How does a protein grip a surface where acidic side chains crowd around exposed hydrophobic ones? Covering a greasy patch releases water, but covering a carboxylate is costly unless something replaces the water it loses. A nanobody faces that problem here, on a bacterial glutaredoxin.

The target sequence is: MNDELKTKLDSLISQSQVMLFIKGTPEMPQCGFSARAMEMLIDAGIYFESFDILSDEDVRQGLKEYKSWPTYPQLYVKGELMGGVDIMQEMLEEGEFDELKEKLS

The starting nanobody is: QVQLVESGGGLVQAGGSLRLSCGASGTVSGIDKMGWYRQASGKQRELVASIFRSGLSFYADSVKGRFTISRDNAKNTVYLQMNSLKPEDTAVYYCKANVDTYDGFYEYWGQGTQVTVSS

A model of the two together, with the target as the first chain:
Amino acid sequence: MNDELKTKLDSLISQSQVMLFIKGTPEMPQCGFSARAMEMLIDAGIYFESFDILSDEDVRQGLKEYKSWPTYPQLYVKGELMGGVDIMQEMLEEGEFDELKEKLS
Amino acid sequence: QVQLVESGGGLVQAGGSLRLSCGASGTVSGIDKMGWYRQASGKQRELVASIFRSGLSFYADSVKGRFTISRDNAKNTVYLQMNSLKPEDTAVYYCKANVDTYDGFYEYWGQGTQVTVSS
């Protein structure tokens, strides 16, 4: 991975306190898993920004390698990878999104 | 397969402290989330504290300010420092680990360790 791509990935990851990498956009999700991830954040009242990995193949492939996470969606909190849709479902079931919202406000 | 080995439970007087440890062994490439759960007699199992690989941690309201979760990612070990223990903290404490991989989402549990807080 070249330094220019790594710098771009780091910038995207840190673009927001909660950053979601998804297939599509919040307005037009392109995958059921991406739609589910957004729904969990919206329903929890958590502000997030997103990046449509279908819009940039270098980002799509680069992020899988850089963070060793092979699927989308990917959730980042304060620049750190939390996981994908299964980890987010676990967070929902454990009430951890409610606590996360408090930590971010 | 991941195996979780717990230690540090026991009997303690109210106001006292205990430190629980849970080490993960087996075929482990990395654990995304580790946590402590507890189940008091006649009650549902509840989350006590959890910690992600990043170090981001979460606590049940009943233990905030008294318990501290931490982890050593290199050893795949999670710790729970329990201070200012109360009789209502009496329960079996279980270690849990979540591993999210390309071929599945896996959940592993320890056997549980008894913590008894006497008044």

All structures are computed, and effects on binding are a model's predictions, not measurements. Numbering runs sequentially along each chain, not by an antibody scheme. Edits are always to the binder, and each round is compared with the working design, the best so far.

What does F52L+F58Y do? In the binder's CDR2, F52 rests on target M82 and M91, and F58 on target E96, E99, L100 and K103. The result is a large predicted loss. No reliable binding mode emerges, and this round cannot divide the blame between the edits.

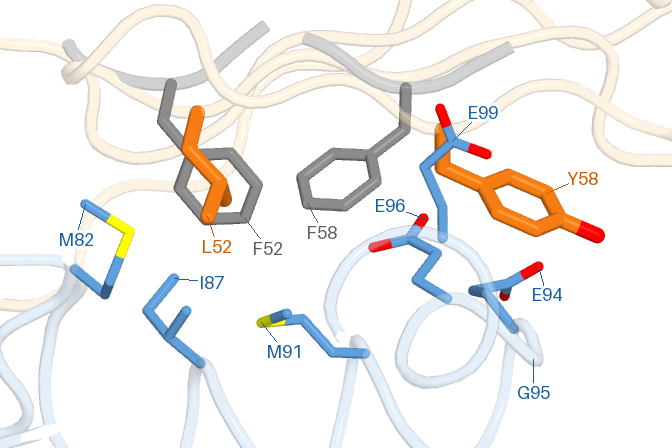
F52L+F58Y near target M82, M91, E96 and E99, with old side chains gray, new ones orange and target residues blue. In every panel, a dashed line is a polar contact in that particular model; the text counts only contacts that most of the models share.

What about F58N alone, replacing the ring beside target L100 with a small amide? It is predicted to be severely damaging. The model cannot place the binder with confidence, perhaps because asparagine offers little to leucine or to the hydrocarbon stems of the charged residues.

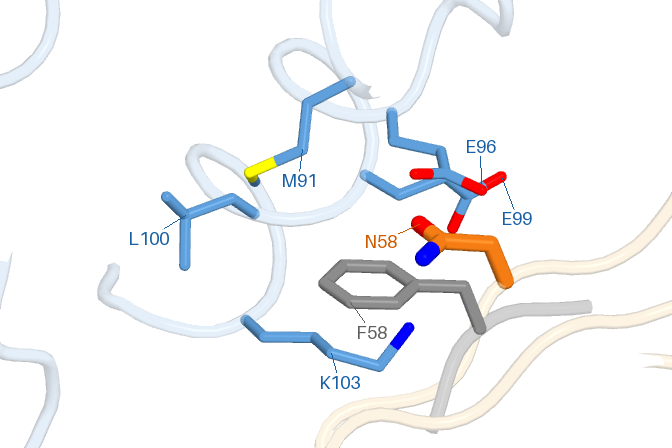
F58N beside target E96, E99, L100 and K103.

How does S57N+F58Y fare? Binder S57 makes a backbone hydrogen bond to target K103, which F58 also touches. The predicted loss is large, with no dependable complex. Asparagine could in principle keep a backbone bond, so suspicion falls on the tyrosine, though it is not isolated here.

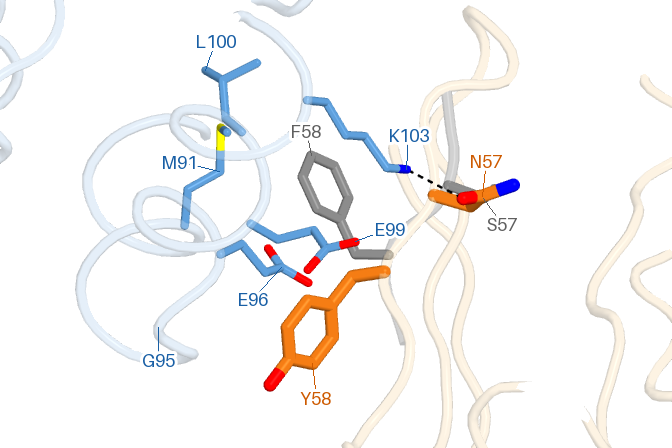
S57N+F58Y near target E96, E99, L100 and K103.

What happens in CDR3 with D100L? The binder's aspartate lies against target W69 and I87, close to target D86. This is a predicted gain, and D100L enters the working design. The leucine keeps the W69 contact, while binder Y102 leaves target P70. Removing a repulsion and setting hydrocarbon against tryptophan probably both help.

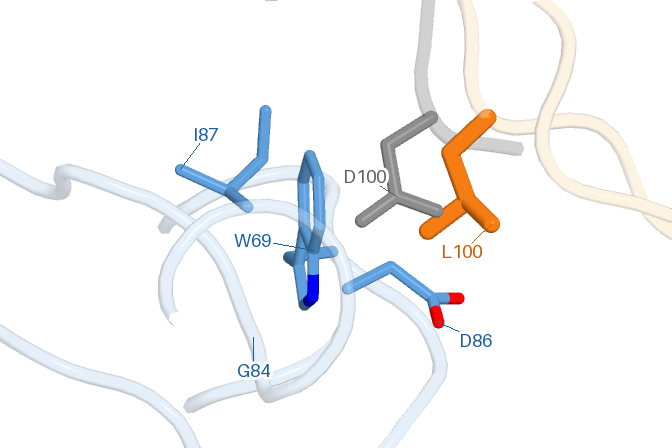
D100L among target W69, D86 and I87.

What comes of F52L+S54T? Binder F52 now touches target M82, I87 and M91, and binder S54 touches target E80. The pair is predicted to be tolerated, but with no advantage it is not kept. Threonine stays on E80 and leucine reaches only M82, so the ring appears dispensable, at least in this pairing.

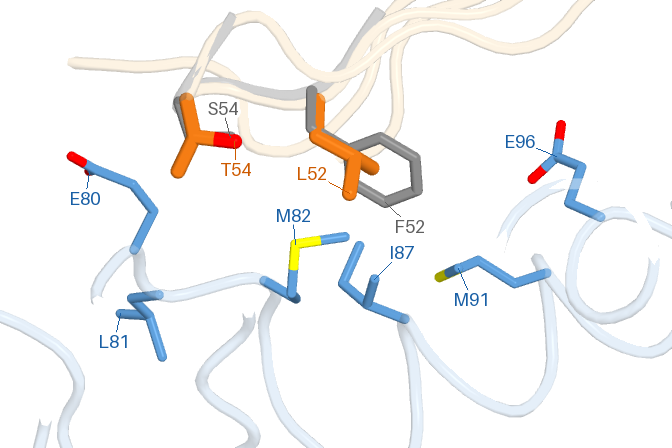
F52L+S54T near target E80, M82, I87 and M91.

Can CDR3 trade the places of a charge and a ring, with K96Y+F105K? Binder K96 forms a salt bridge with target E90, and F105 covers target D86 and I87. A predicted loss follows. The new lysine bridges to E90 but misses I87, and the tyrosine only grazes E90. Neighboring contacts shift too, and the relocated bridge apparently cannot repay what is given up.

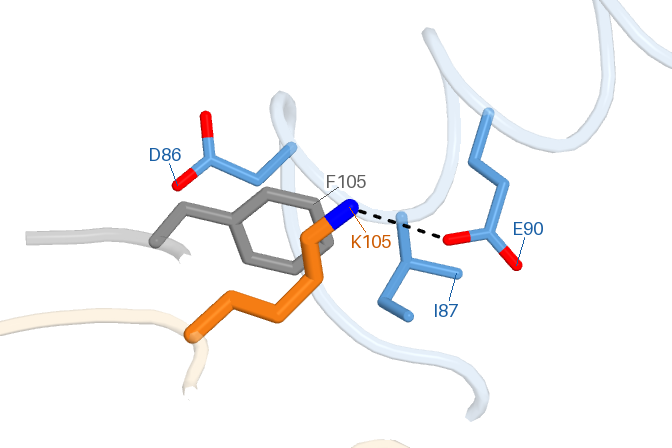
The F105K edit beside target D86, I87 and E90.

What does F58Y do by itself, adding one hydroxyl to the ring that lies along target E96, E99, L100 and K103? The predicted loss is large, and no convincing complex forms. The hydroxyl may be crowded or cut off from water. This edit could suffice to explain both earlier losses that include it.

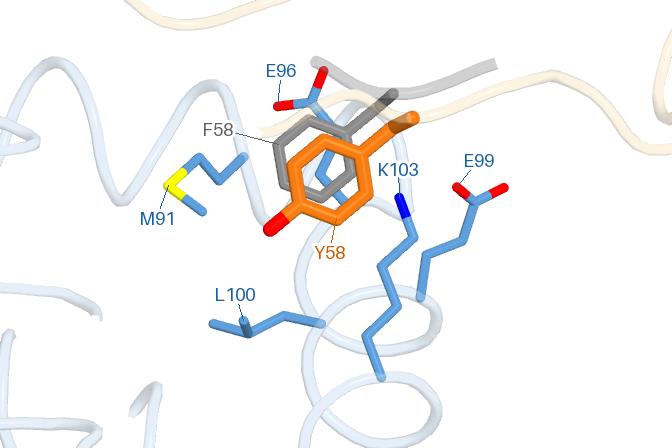
F58Y beside target M91, E96, E99, L100 and K103.

And F58H+K96Y, which changes the same ring along with the lysine paired to target E90? Together they are predicted to be highly damaging. The binder's placement becomes uncertain. A polar group at 58 and a missing salt bridge are both plausible causes.

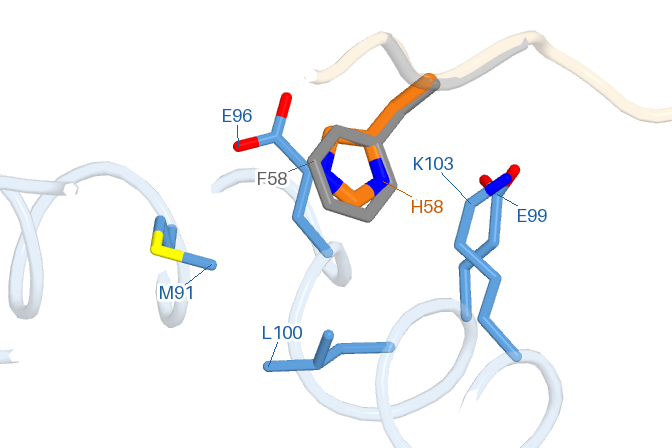
F58H, laid onto the earlier design's pose, near target E96, E99 and L100.

Where does S50I+F52L lead? In CDR2, S50 donates a hydrogen bond to target E96, next to where F52 covers target M82, I87 and M91. It leads to a large predicted loss, without a trustworthy pose. Since F52L is tolerated alongside S54T, isoleucine is the likelier cause: it adds bulk beside a carboxylate and cannot hydrogen-bond to it.

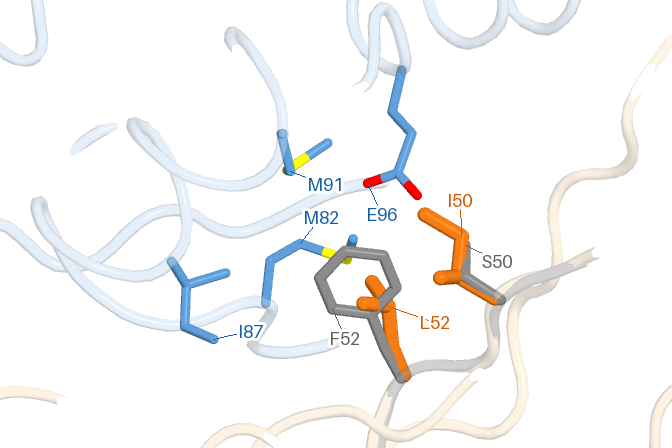
S50I+F52L, laid onto the earlier design's pose, near target M82, M91 and E96.

What is the effect of D32E+F58V? In CDR1, D32 touches target W69, while F58 still spans target E96, E99, L100 and K103. Predicted binding is about unchanged, and the working design stays. Glutamate reaches both W69 and I87 on the target. Valine keeps only E96 and E99, and binder Y59 loses its backbone bond to E99. Being nonpolar may matter more at 58 than being aromatic.

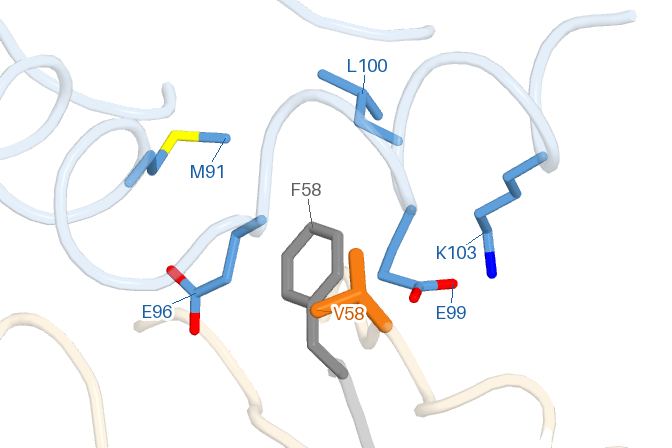
The F58V edit beside target E96, E99, L100 and K103.

What if two side chains shrink, as in D32A+L56V? Binder D32 sits on target W69, and L56, in CDR2, on target M82 and K103. Here the model gives a predicted gain, and both edits are carried forward. Alanine touches target W69 and I87, valine meets target E80 and M82, and binder R53 gains a hydrogen bond to the backbone of target K67. Shedding an acid and seating CDR2 differently could each contribute.

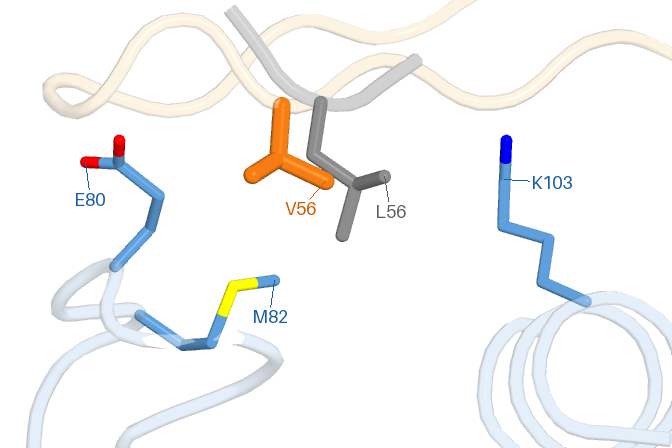
The L56V edit near target E80, M82 and K103.

What does V56L do, restoring leucine where valine touches target E80 and M82? The reversal is predicted to be damaging. Leucine returns to target M82 and K103, while binder R53 loses its new bond and binder L47 comes off target E96. Valine therefore earns credit of its own, probably by letting its neighbors settle against the target.

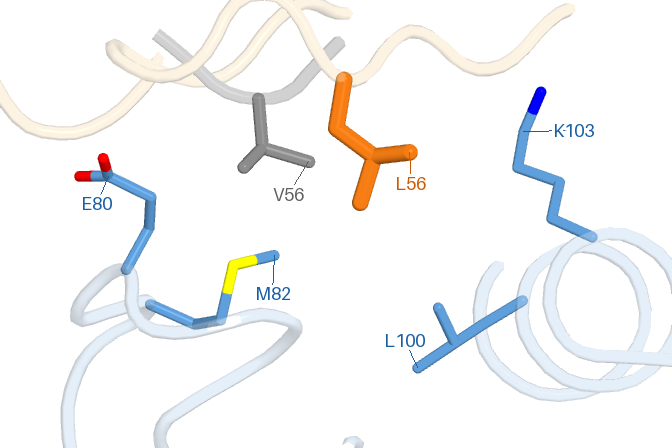
V56L near target E80, M82 and K103.

How does F58L compare? By now the binder's phenylalanine touches target M82 and M91 as well as E96, E99, L100 and K103. The edit is predicted to be advantageous and joins the working design. Leucine keeps only target E96, E99 and L100, and binder S57 loses its bond to K103. The contacts alone do not explain the gain, though a smaller nonpolar side chain may fit with less strain.

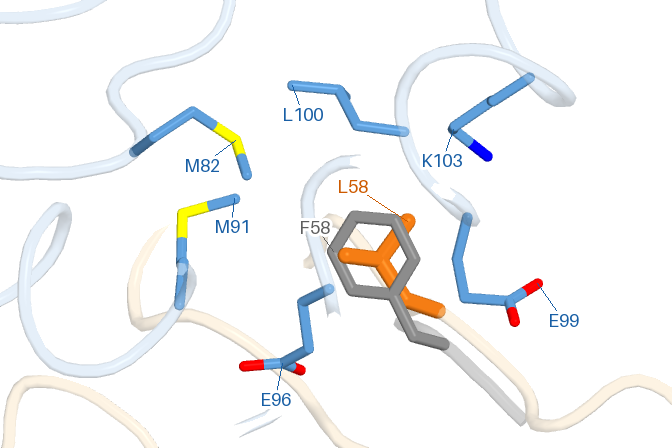
F58L among target M82, M91, E96, E99, L100 and K103.

What follows from S50N+L100V? Binder S50 hydrogen-bonds to target E96, and binder L100 lies on target W69. The outcome is a predicted loss. Asparagine bonds to both E94 and E96, and valine adds I87, yet binder K33, N98 and F105 all stop packing against target E90. The local additions may come at the expense of the wider fit, and neither edit can be singled out.

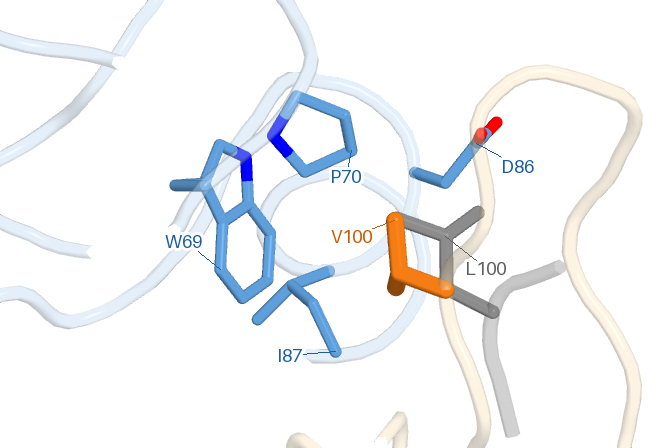
The L100V edit near target W69, P70, D86 and I87.

Is arginine interchangeable with lysine in K96R? Binder K96 now bridges target E90 and E94. The swap is predicted to be damaging. Arginine makes both bridges too, so the contacts leave this unexplained, although its broader tip may be harder to accommodate.

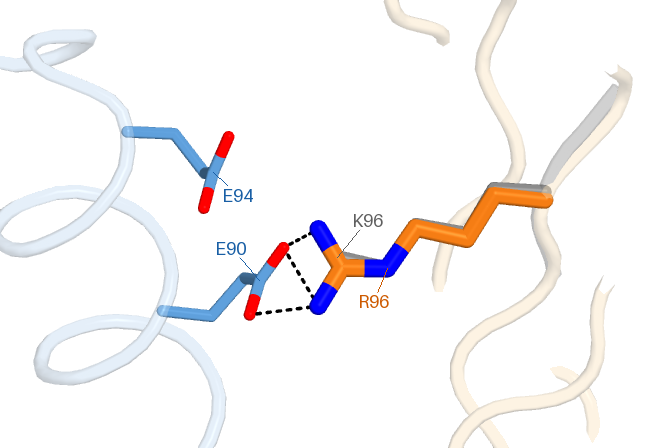
K96R beside target E90 and E94.

What about K33L in CDR1? This lysine lies along target I87 and E90 and forms salt bridges with E90 and E96. The predicted loss is large. No well-defined complex remains, probably because leucine leaves those carboxylates covered without a countercharge.

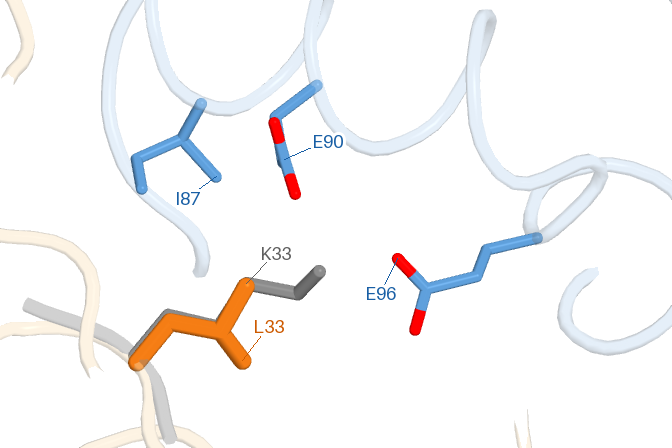
K33L, laid onto the earlier design's pose, near target I87, E90 and E96.

Can serine and phenylalanine change places, as in S50F+F52S? Binder S50 bonds to target E96, and F52 covers target M82, I87 and M91. The exchange is predicted to be severely damaging, and the model finds no firm pose. It presumably mismatches both spots, offering a ring to the acid and a hydroxyl to the hydrophobic patch.

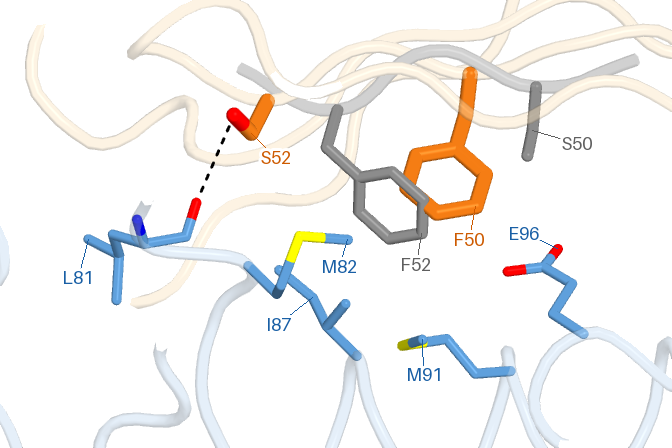
S50F+F52S near target M82, I87, M91 and E96.

What does M34T+R53I bring? In CDR1, M34 has no lasting contact with the target, while in CDR2, R53 rests on target W69 and hydrogen-bonds to the backbone of target K67 and S68. The pair brings a predicted gain and is kept. Isoleucine packs against target W69 and L81, and threonine makes no steady contact. Binder K33 loses its bridge to target E90, and L58 its contact with target E96. Hydrophobic packing at 53 may outweigh these losses, but an indirect effect of M34T cannot be excluded.

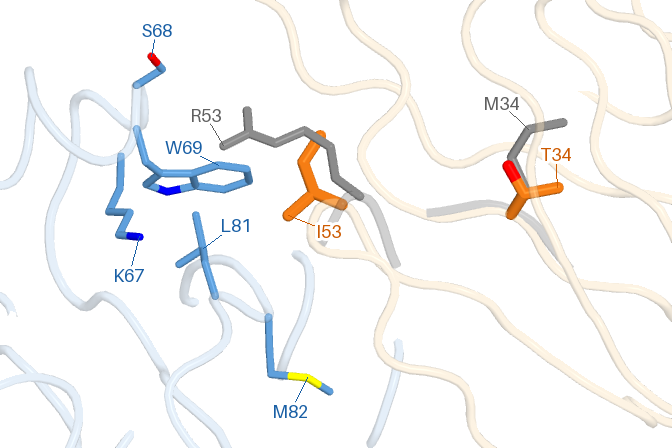
M34T+R53I, with target K67, S68, W69, L81 and M82.

The best design carries D32A+M34T+R53I+L56V+F58L+D100L. It has a confidently modelled interface and a large predicted gain over the start.

Its sequence is: QVQLVESGGGLVQAGGSLRLSCGASGTVSGIAKTGWYRQASGKQRELVASIFISGVSLYADSVKGRFTISRDNAKNTVYLQMNSLKPEDTAVYYCKANVLTYDGFYEYWGQGTQVTVSS

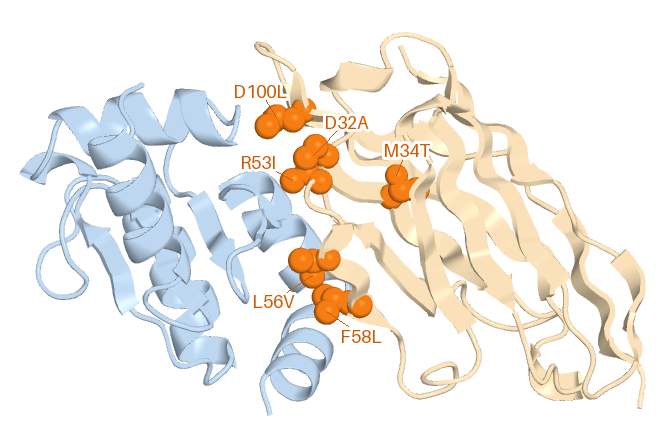
The final complex, with the target pale blue, the binder pale orange and the changed side chains as orange spheres.

So what does this target want? The predictions favor nonpolar side chains over its hydrophobic patch: binder A32, I53 and L100 around target W69, F52 across target M82, I87 and M91, and F105 on target I87. They favor modest size at the edge, with valine at binder position 56 and leucine at 58. For the target's acids, they favor lysines at binder 33 and 96, paired with target E96 and with E90 and E94 respectively, and a small hydrogen-bond donor at binder 50. The framework adds Y37, bonded to target E94, and K64, paired with target E99 and E102, though no round tests either.

The predictions argue against an acid at binder 100, a polar group at 58, hydrophobic bulk at 50, and replacing either lysine at 33 or 96. They also caution against judging an edit by the contacts it adds, since a design with fewer can be predicted to bind better.